Student: The target is an integrase arm-type DNA-binding domain-containing protein from Snodgrassella: MAVHSGKRLTDSKLRNIAPNSNQLTSSSVAGLVFKPSSCTKGTGAWILHYYDKFSKKRTKLTLRHYPKMGIAAAEEEAKFLRAALK

The starting nanobody, numbered sequentially like the target, is: QVQLVESGGGLVQAGGSLRLSCAASGRTDDIAAYAWFRQAPGKEREFVAAVIGSYITKYADSVKGRFTISRDNAKNTVFLQMNSLKPEDTAVYYCAASKVVLPGGREEDVDYWGQGTQVTVSS

Predicted starting complex, target first:
């Protein structure tokens, strides 16, 4: 059950995120979420959810993992991917 | 576990064309991107092209307009159509697969490599 309000993501939030916490949604890029690690504090995967017009299915792409890919880099890459998907 | 097998390399005259194929097998359901890299003698391996998801493409500046990457989703096969070949394109071409979208085309993000196929462009 998603109760997230769409607040901006911050490094202070992500660096302290507990394992198995709820996914966080980016307010900047539609479909971009942060999925916390199941076992390691302060880590997780950047995932872009989208509708694939050729397969006619909702699907996802894994961009990279935090902290190697920070918030700004993830949002920038996700914006590129969203534009290419149009 | 994913296996990648390249084919289609060979010798071609400058200005000619060549089509490389990469057959992917194994557990491919979590692959986010397929790509081609190449390594010329004495040089570092460099990114050539990628297909992300089913249809998003990226190209190195040196091959834009001449090379086309594509994917046959039914056969899980990736192609590189190389046109207007130059001697500078001579290299071993490697098929690559990644569980991530390969931002920046970095080979550190590649999870699986093929064995490579030689492309030689003579003047």
């Amino acid at each position: 059950m998603a109760v997230h309000s769409g607040k901006r993501l911050t490094d202070s939030k992500l660096r302290n995120i507990a394992p198995n916490s709820n996914q966080l949604t980016s307010s900047s890029v539609a479909g971009l979420v942060f999925k916390p690690s199941s076992c390691t504090k302060g880590t997780g995967a950047w995932i872009l959810h989208y509708y694939d017009k050729f397969s006619k299915k909702r699907t996802k792409l894994t961009l990279r993992h935090y902290p190697k890919m920070g918030i700004a880099a993830a949002e920038e890459e996700a914006k590129f991917l969203r534009a290419a998907l149009k | 576990q994913v296996q990648l097998v390249e084919s289609g390399g060979g010798l071609v005259q400058a200005g000619g064309s060549l089509r490389l194929s990469c057959a992917a097998s194994g557990r491919t359901d979590d692959i986010a991107a397929y790509a081609w890299f190449r390594q010329a003698p004495g040089k570092e391996r460099e990114f050539v092209a990628a297909v992300i998801g089913s249809y998003i493409t990226k190209y190195a500046d040196s091959v834009k307009g001449r090379f086309t990457i594509s994917r046959d989703n039914a056969k899980n096969t990736v192609f590189l159509q190389m046109n207007s070949l130059k001697p500078e394109d001579t290299a071993v071409y490697y098929c690559a697969a990644s569980k991530v979208v390969l931002p920046g085309g970095r080979e550190e993000d590649v999870d699986y490599w093929g064995q490579g196929t030689q492309v030689t462009v003579s003047s």

Tutor: All structures and binding outcomes here are computed predictions, not measurements.

Student: Which direction does binding move with the binder's tyrosine 55 to phenylalanine and aspartate 109 to arginine?

Tutor: Sharply downward, the predictions say. Tyr55 lies against target Lys53, Phe54 and Leu85 and hydrogen-bonds to the Leu85 backbone, while binder Asp109 forms a salt bridge with target Arg64. The mutant cannot be placed reliably, so the missing hydroxyl and reversed charge are only suspects. The starting design remains the template, the best so far, on which each mutant is built.

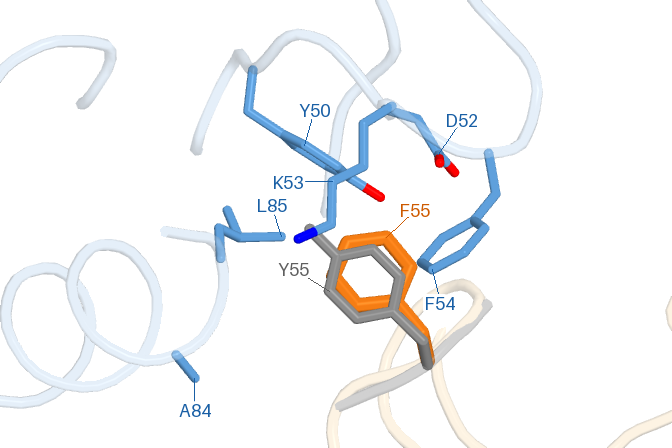
Tyrosine 55 to phenylalanine, overlaid on the earlier pose near target Phe54 and Leu85, with the old side chain gray, the new orange and the target blue. Only one of the repeated predictions is pictured each time, with dashes for its possible hydrogen bonds; the text counts only contacts that most of the models share.

Student: Where does the mutant with isoleucine 56 to valine and valine 100 to isoleucine stand?

Tutor: Ahead in predicted binding, so it becomes the template. Val56 keeps target Ala84 and Leu85 and adds Phe80 on that helix, while Ile100 still covers target Thr62, Leu63 and Arg64. Either replacement may improve the fit.

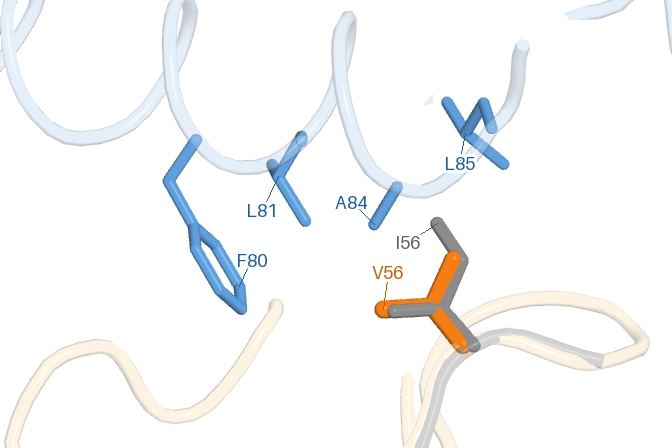
Isoleucine 56 to valine, beside target Phe80, Ala84 and Leu85.

Student: What do proline 103 to valine and glycine 104 to proline do to affinity?

Tutor: They are predicted to lower it. Pro103 rests on target Arg64, Met69 and Glu77, whereas Val103 only grazes Arg64. Position 104 makes no lasting contact either way. Binder Glu108 also loses salt bridges to target Arg64 and Lys68, suggesting that the CDR3 loop shifts.

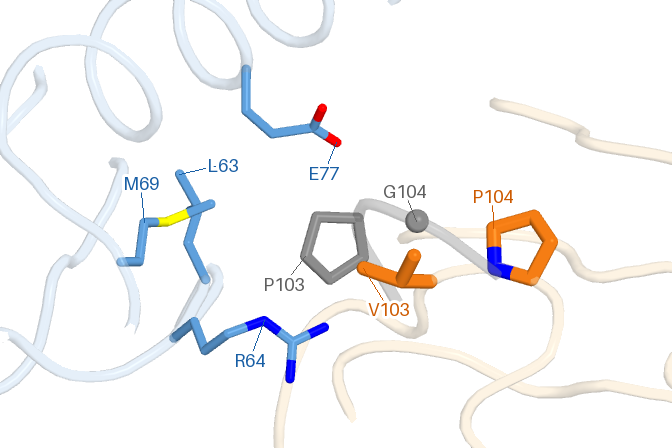
Proline 103 to valine and glycine 104 to proline, near target Arg64, Met69 and Glu77.

Student: Which way does binding go with serine 54 to arginine?

Tutor: Far downward, as modelled. A hydrogen bond to target Asp52 becomes a salt bridge, which looks favorable, so the contacts do not explain the loss.

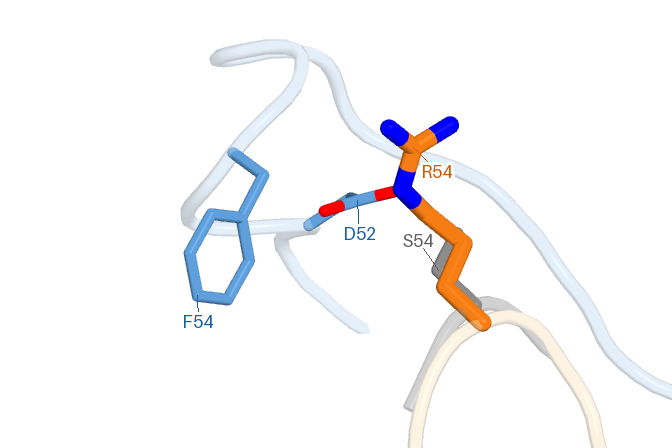
Serine 54 to arginine, beside target Asp52 and Phe54.

Student: Where do alanine 32 to glutamine, serine 54 to arginine and glycine 104 to proline leave the binder?

Tutor: Far behind the template in predicted binding. Gln32 gains a hydrogen bond to the target's Thr62 backbone, but binder Pro103 loses target Met69, and binder Glu108 loses target Lys68. Arg54, again paired with target Asp52, may be responsible, since it is costly alone on this template.

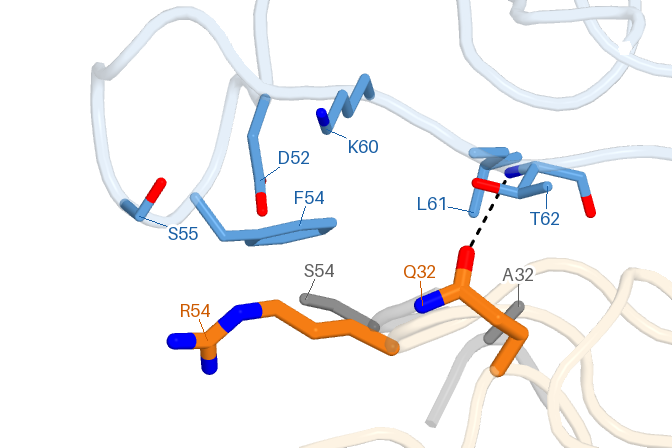
Alanine 32 to glutamine and serine 54 to arginine, near target Thr62 and Asp52.

Student: What do threonine 28 to isoleucine and aspartate 29 to serine do to affinity?

Tutor: Nothing meaningful; predicted affinity holds steady, and the template stays. Neither CDR1 position has a lasting contact before or after. Binder Glu108 loses its bridge to target Lys68, which suggests that this bridge is dispensable.

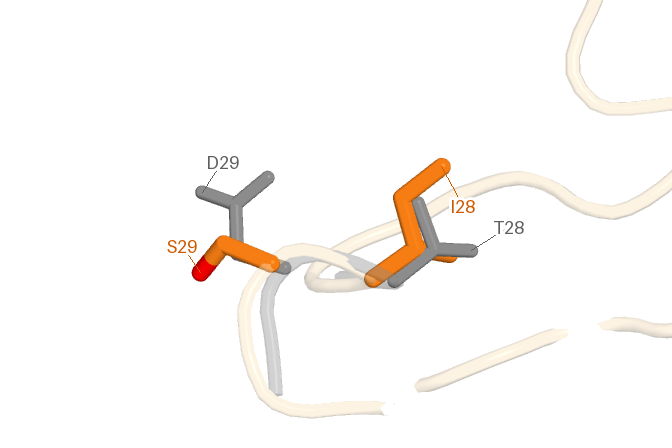
Threonine 28 to isoleucine and aspartate 29 to serine, with no target residue close enough to draw.

Student: Which direction does binding move with valine 101 to threonine?

Tutor: Upward in the predictions, giving a new template. Thr101 keeps the backbone hydrogen bond with target Thr62 and the packing on that strand's Leu61 and Leu63, but drops target Glu77 and Leu81. Threonine has valine's shape with a hydroxyl replacing a methyl, which may better suit a site near a glutamate.

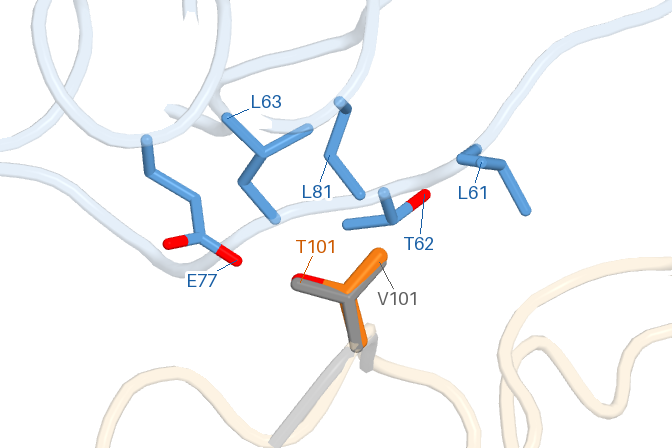
Valine 101 to threonine, among target Leu61, Thr62, Leu63 and Glu77.

Student: How does the mutant with isoleucine 100 to arginine and glutamate 108 to glutamine compare with the template?

Tutor: It falls far behind in computed binding. Arg100 keeps only target Leu63, and Gln108 loses the salt bridge to target Arg64. Both replacements make the binder more positive near that arginine, a plausible cost.

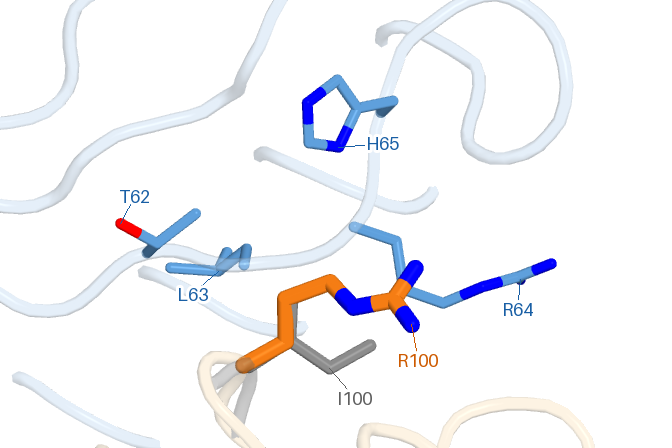
Isoleucine 100 to arginine, beside target Thr62, Leu63 and Arg64.

Student: What does tyrosine 55 to valine do to affinity?

Tutor: It lowers the predicted affinity. Valine keeps target Phe54 but loses Lys53 and Leu85, hydrogen bond included, and binder Ile52 leaves target Leu61. Valine seems too short to span the target's loop and helix.

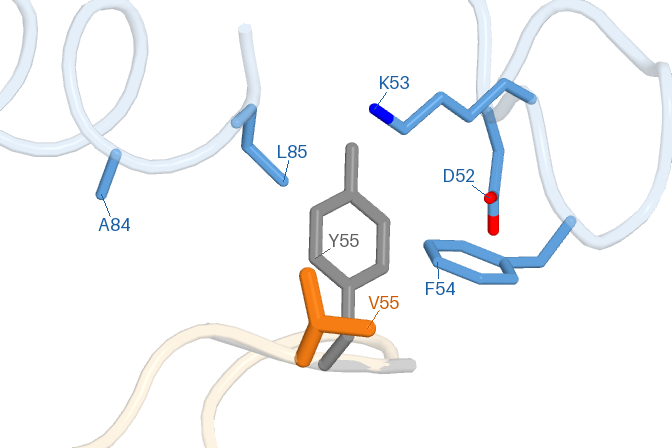
Tyrosine 55 to valine, near target Lys53, Phe54 and Leu85.

Student: Which way does binding go with serine 54 to aspartate, valine 56 to isoleucine and lysine 58 to leucine?

Tutor: Steeply downward, as computed. Asp54 puts a negative charge beside target Asp52, and Leu58 keeps target Phe80 but forfeits lysine's salt bridge to Glu77. Ile56 stays on the target helix. The charge changes are likely culprits, though neither is isolated.

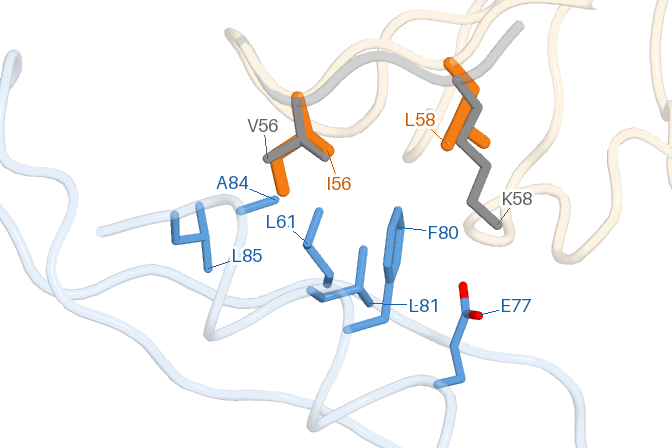
Valine 56 to isoleucine and lysine 58 to leucine, along target Glu77, Phe80 and Leu85.

Student: Where does aspartate 109 to tryptophan stand?

Tutor: Far behind the template in predicted binding, with no dependable placement on the target. Losing the salt bridge to target Arg64, adding a bulky ring, or both could account for it.

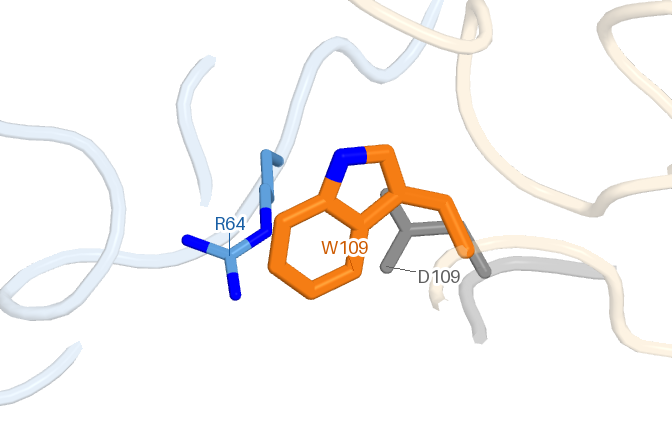
Aspartate 109 to tryptophan, beside target Arg64.

Student: What do alanine 32 to glutamine and threonine 101 to valine do to affinity?

Tutor: They are expected to lower it. Gln32 bonds to the target's Thr62 backbone and Val101 regains target Glu77 and Leu81, while binder Val56 loses target Phe80. Undoing the helpful threonine probably contributes, despite the added contacts.

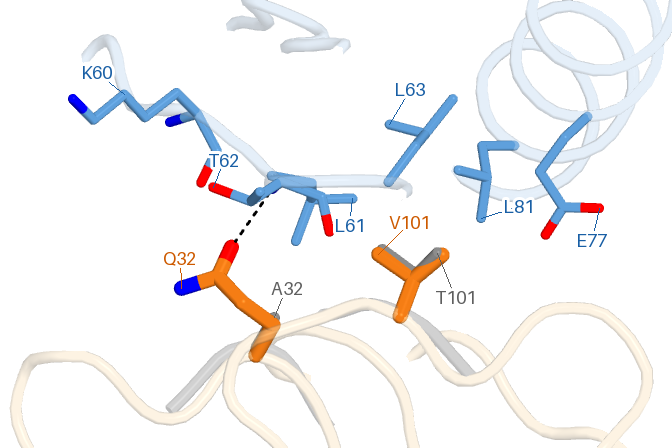
Threonine 101 to valine and alanine 32 to glutamine, near target Thr62, Glu77 and Leu81.

Student: Which direction does binding move with tyrosine 55 to proline and aspartate 109 to glutamate?

Tutor: A long way downward, by prediction. Pro55 merely brushes target Leu85, giving up tyrosine's packing and hydrogen bond. Glu109 keeps the bridge to target Arg64, but binder Glu108 loses its own, so both replacements may hurt.

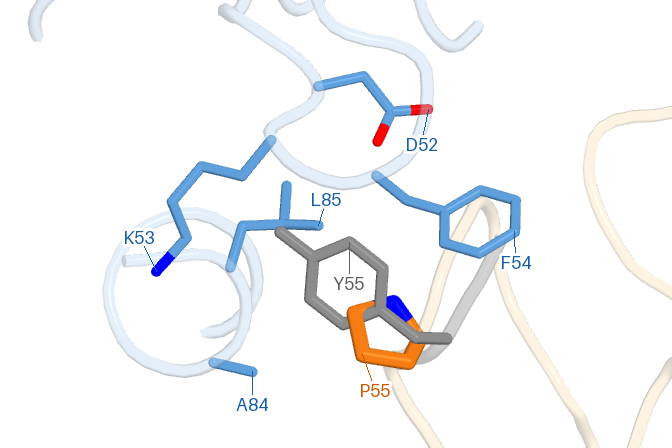
Tyrosine 55 to proline, near target Lys53, Phe54 and Leu85.

Student: Where does the mutant with valine 56 to tryptophan and lysine 58 to tryptophan stand?

Tutor: Far behind in modelled binding. Trp56 reaches target Tyr50, Leu61 and Leu81, but Trp58 loses target Glu77 and Phe80, and binder Tyr55 loses its hydrogen bond. The large rings may disturb how CDR2 sits.

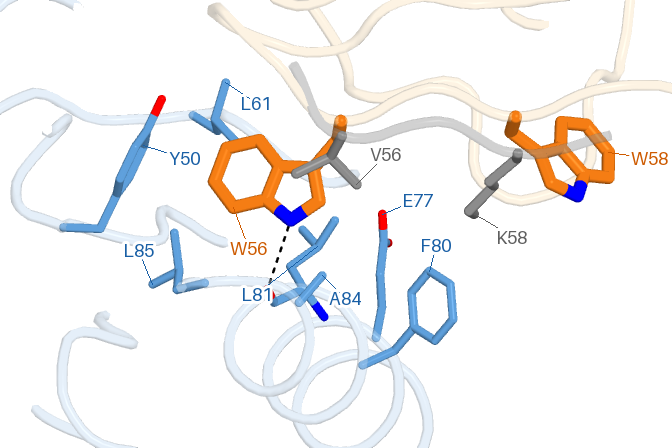
Valine 56 and lysine 58 to tryptophan, near target Tyr50, Glu77 and Leu81.

Student: What do tyrosine 55 to phenylalanine, threonine 57 to aspartate and glutamate 108 to leucine do to affinity?

Tutor: They greatly lower predicted affinity. Phe55, lacking the hydroxyl, retains only target Phe54, and Leu108 cannot form a salt bridge with target Arg64. Position 57 just skims target Phe80 either way, so the other replacements seem likelier causes.

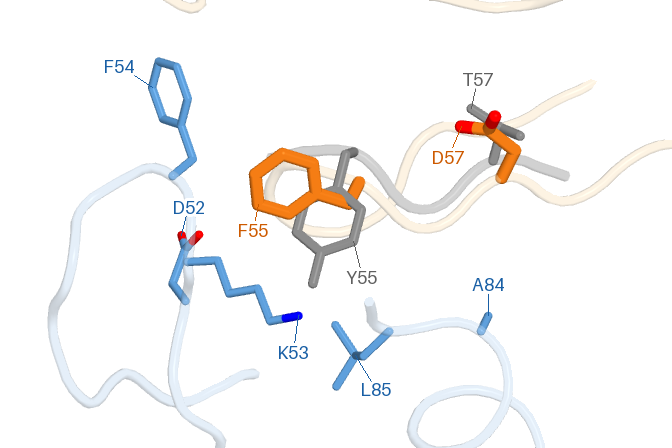
Tyrosine 55 to phenylalanine and threonine 57 to aspartate, with target Lys53, Phe54 and Leu85.

Student: Which way does binding go with aspartate 109 to lysine?

Tutor: Sharply downward in the predictions. The salt bridge gives way to a positive charge near target Arg64 and Lys68. Lysine still lies against Arg64, but repulsion probably outweighs that.

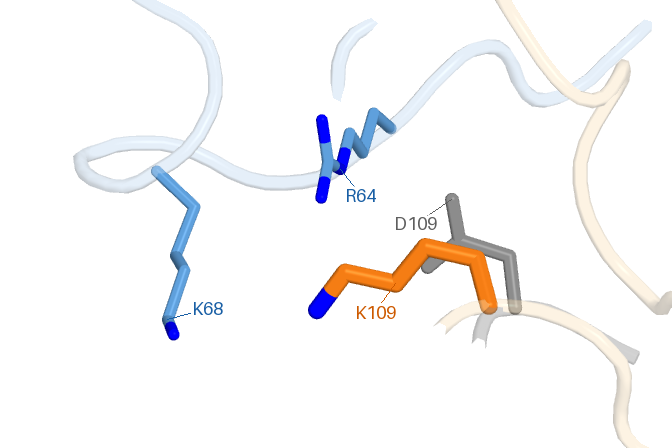
Aspartate 109 to lysine, beside target Arg64 and Lys68.

Student: Where do alanine 32 to glutamine, serine 54 to arginine and proline 103 to valine leave the binder?

Tutor: Ahead in predicted binding, so this becomes the template. Val103 settles on the target helix at Glu77, Phe80 and Leu81. Binder Gln32 bonds to the target's Thr62 backbone, and binder Thr101 gains a hydrogen bond to target Glu77, which loses its bridge to binder Lys58. Arg54 now hardly touches target Asp52. Each replacement also appears in a losing mutant, so the gain seems to depend on context, perhaps on having Thr101 and Gly104 in the binder.

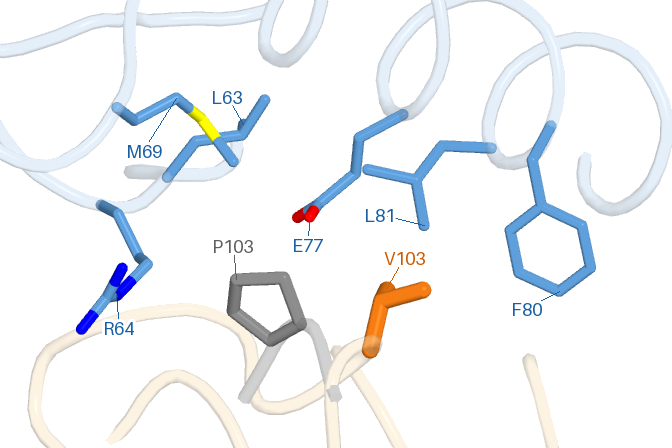
Proline 103 to valine, among target Arg64, Glu77, Phe80 and Leu81.

Student: Which design is best overall?

Tutor: That one, predicted to bind far better than the start. It carries Gln32, Arg54, Val56, Ile100, Thr101 and Val103: QVQLVESGGGLVQAGGSLRLSCAASGRTDDIQAYAWFRQAPGKEREFVAAVIGRYVTKYADSVKGRFTISRDNAKNTVFLQMNSLKPEDTAVYYCAASKITLVGGREEDVDYWGQGTQVTVSS

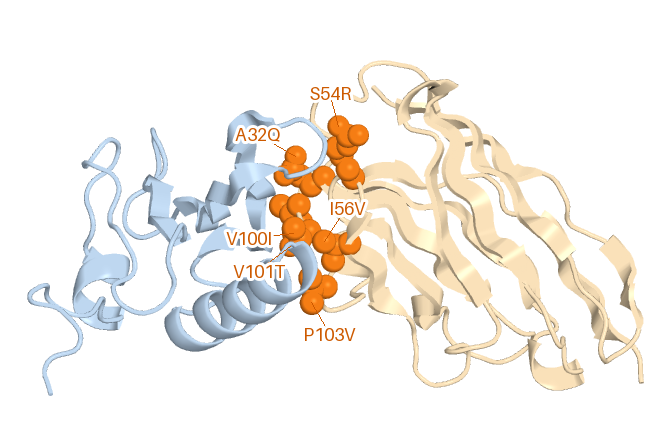
The final complex, with the target pale blue, the binder pale orange and side chains that differ from the start as orange spheres.

Student: What does this target want from a binder?

Tutor: The predictions favor acidic side chains at binder positions 108 and 109, facing target Arg64, with the clearest evidence for Asp109. They favor tyrosine at 55, linking target Lys53 and Phe54 with Leu85. Along the target strand from Leu61 to Arg64, they favor hydrophobic packing from binder Ile100 and Ile52, the latter never varied, plus threonine at 101 with its backbone bonded to target Thr62. Compact hydrophobic residues at 56 and 103 suit the target helix, though Val56 and Val103, like Ile100, Gln32 and Arg54, are supported only in combination.

They disfavor positive charge or bulk at 109 and a shorter side chain at 55. Judging from combined replacements, they also disfavor phenylalanine at 55, arginine at 100, aspartate at 54, proline at 104 and paired tryptophans at 56 and 58.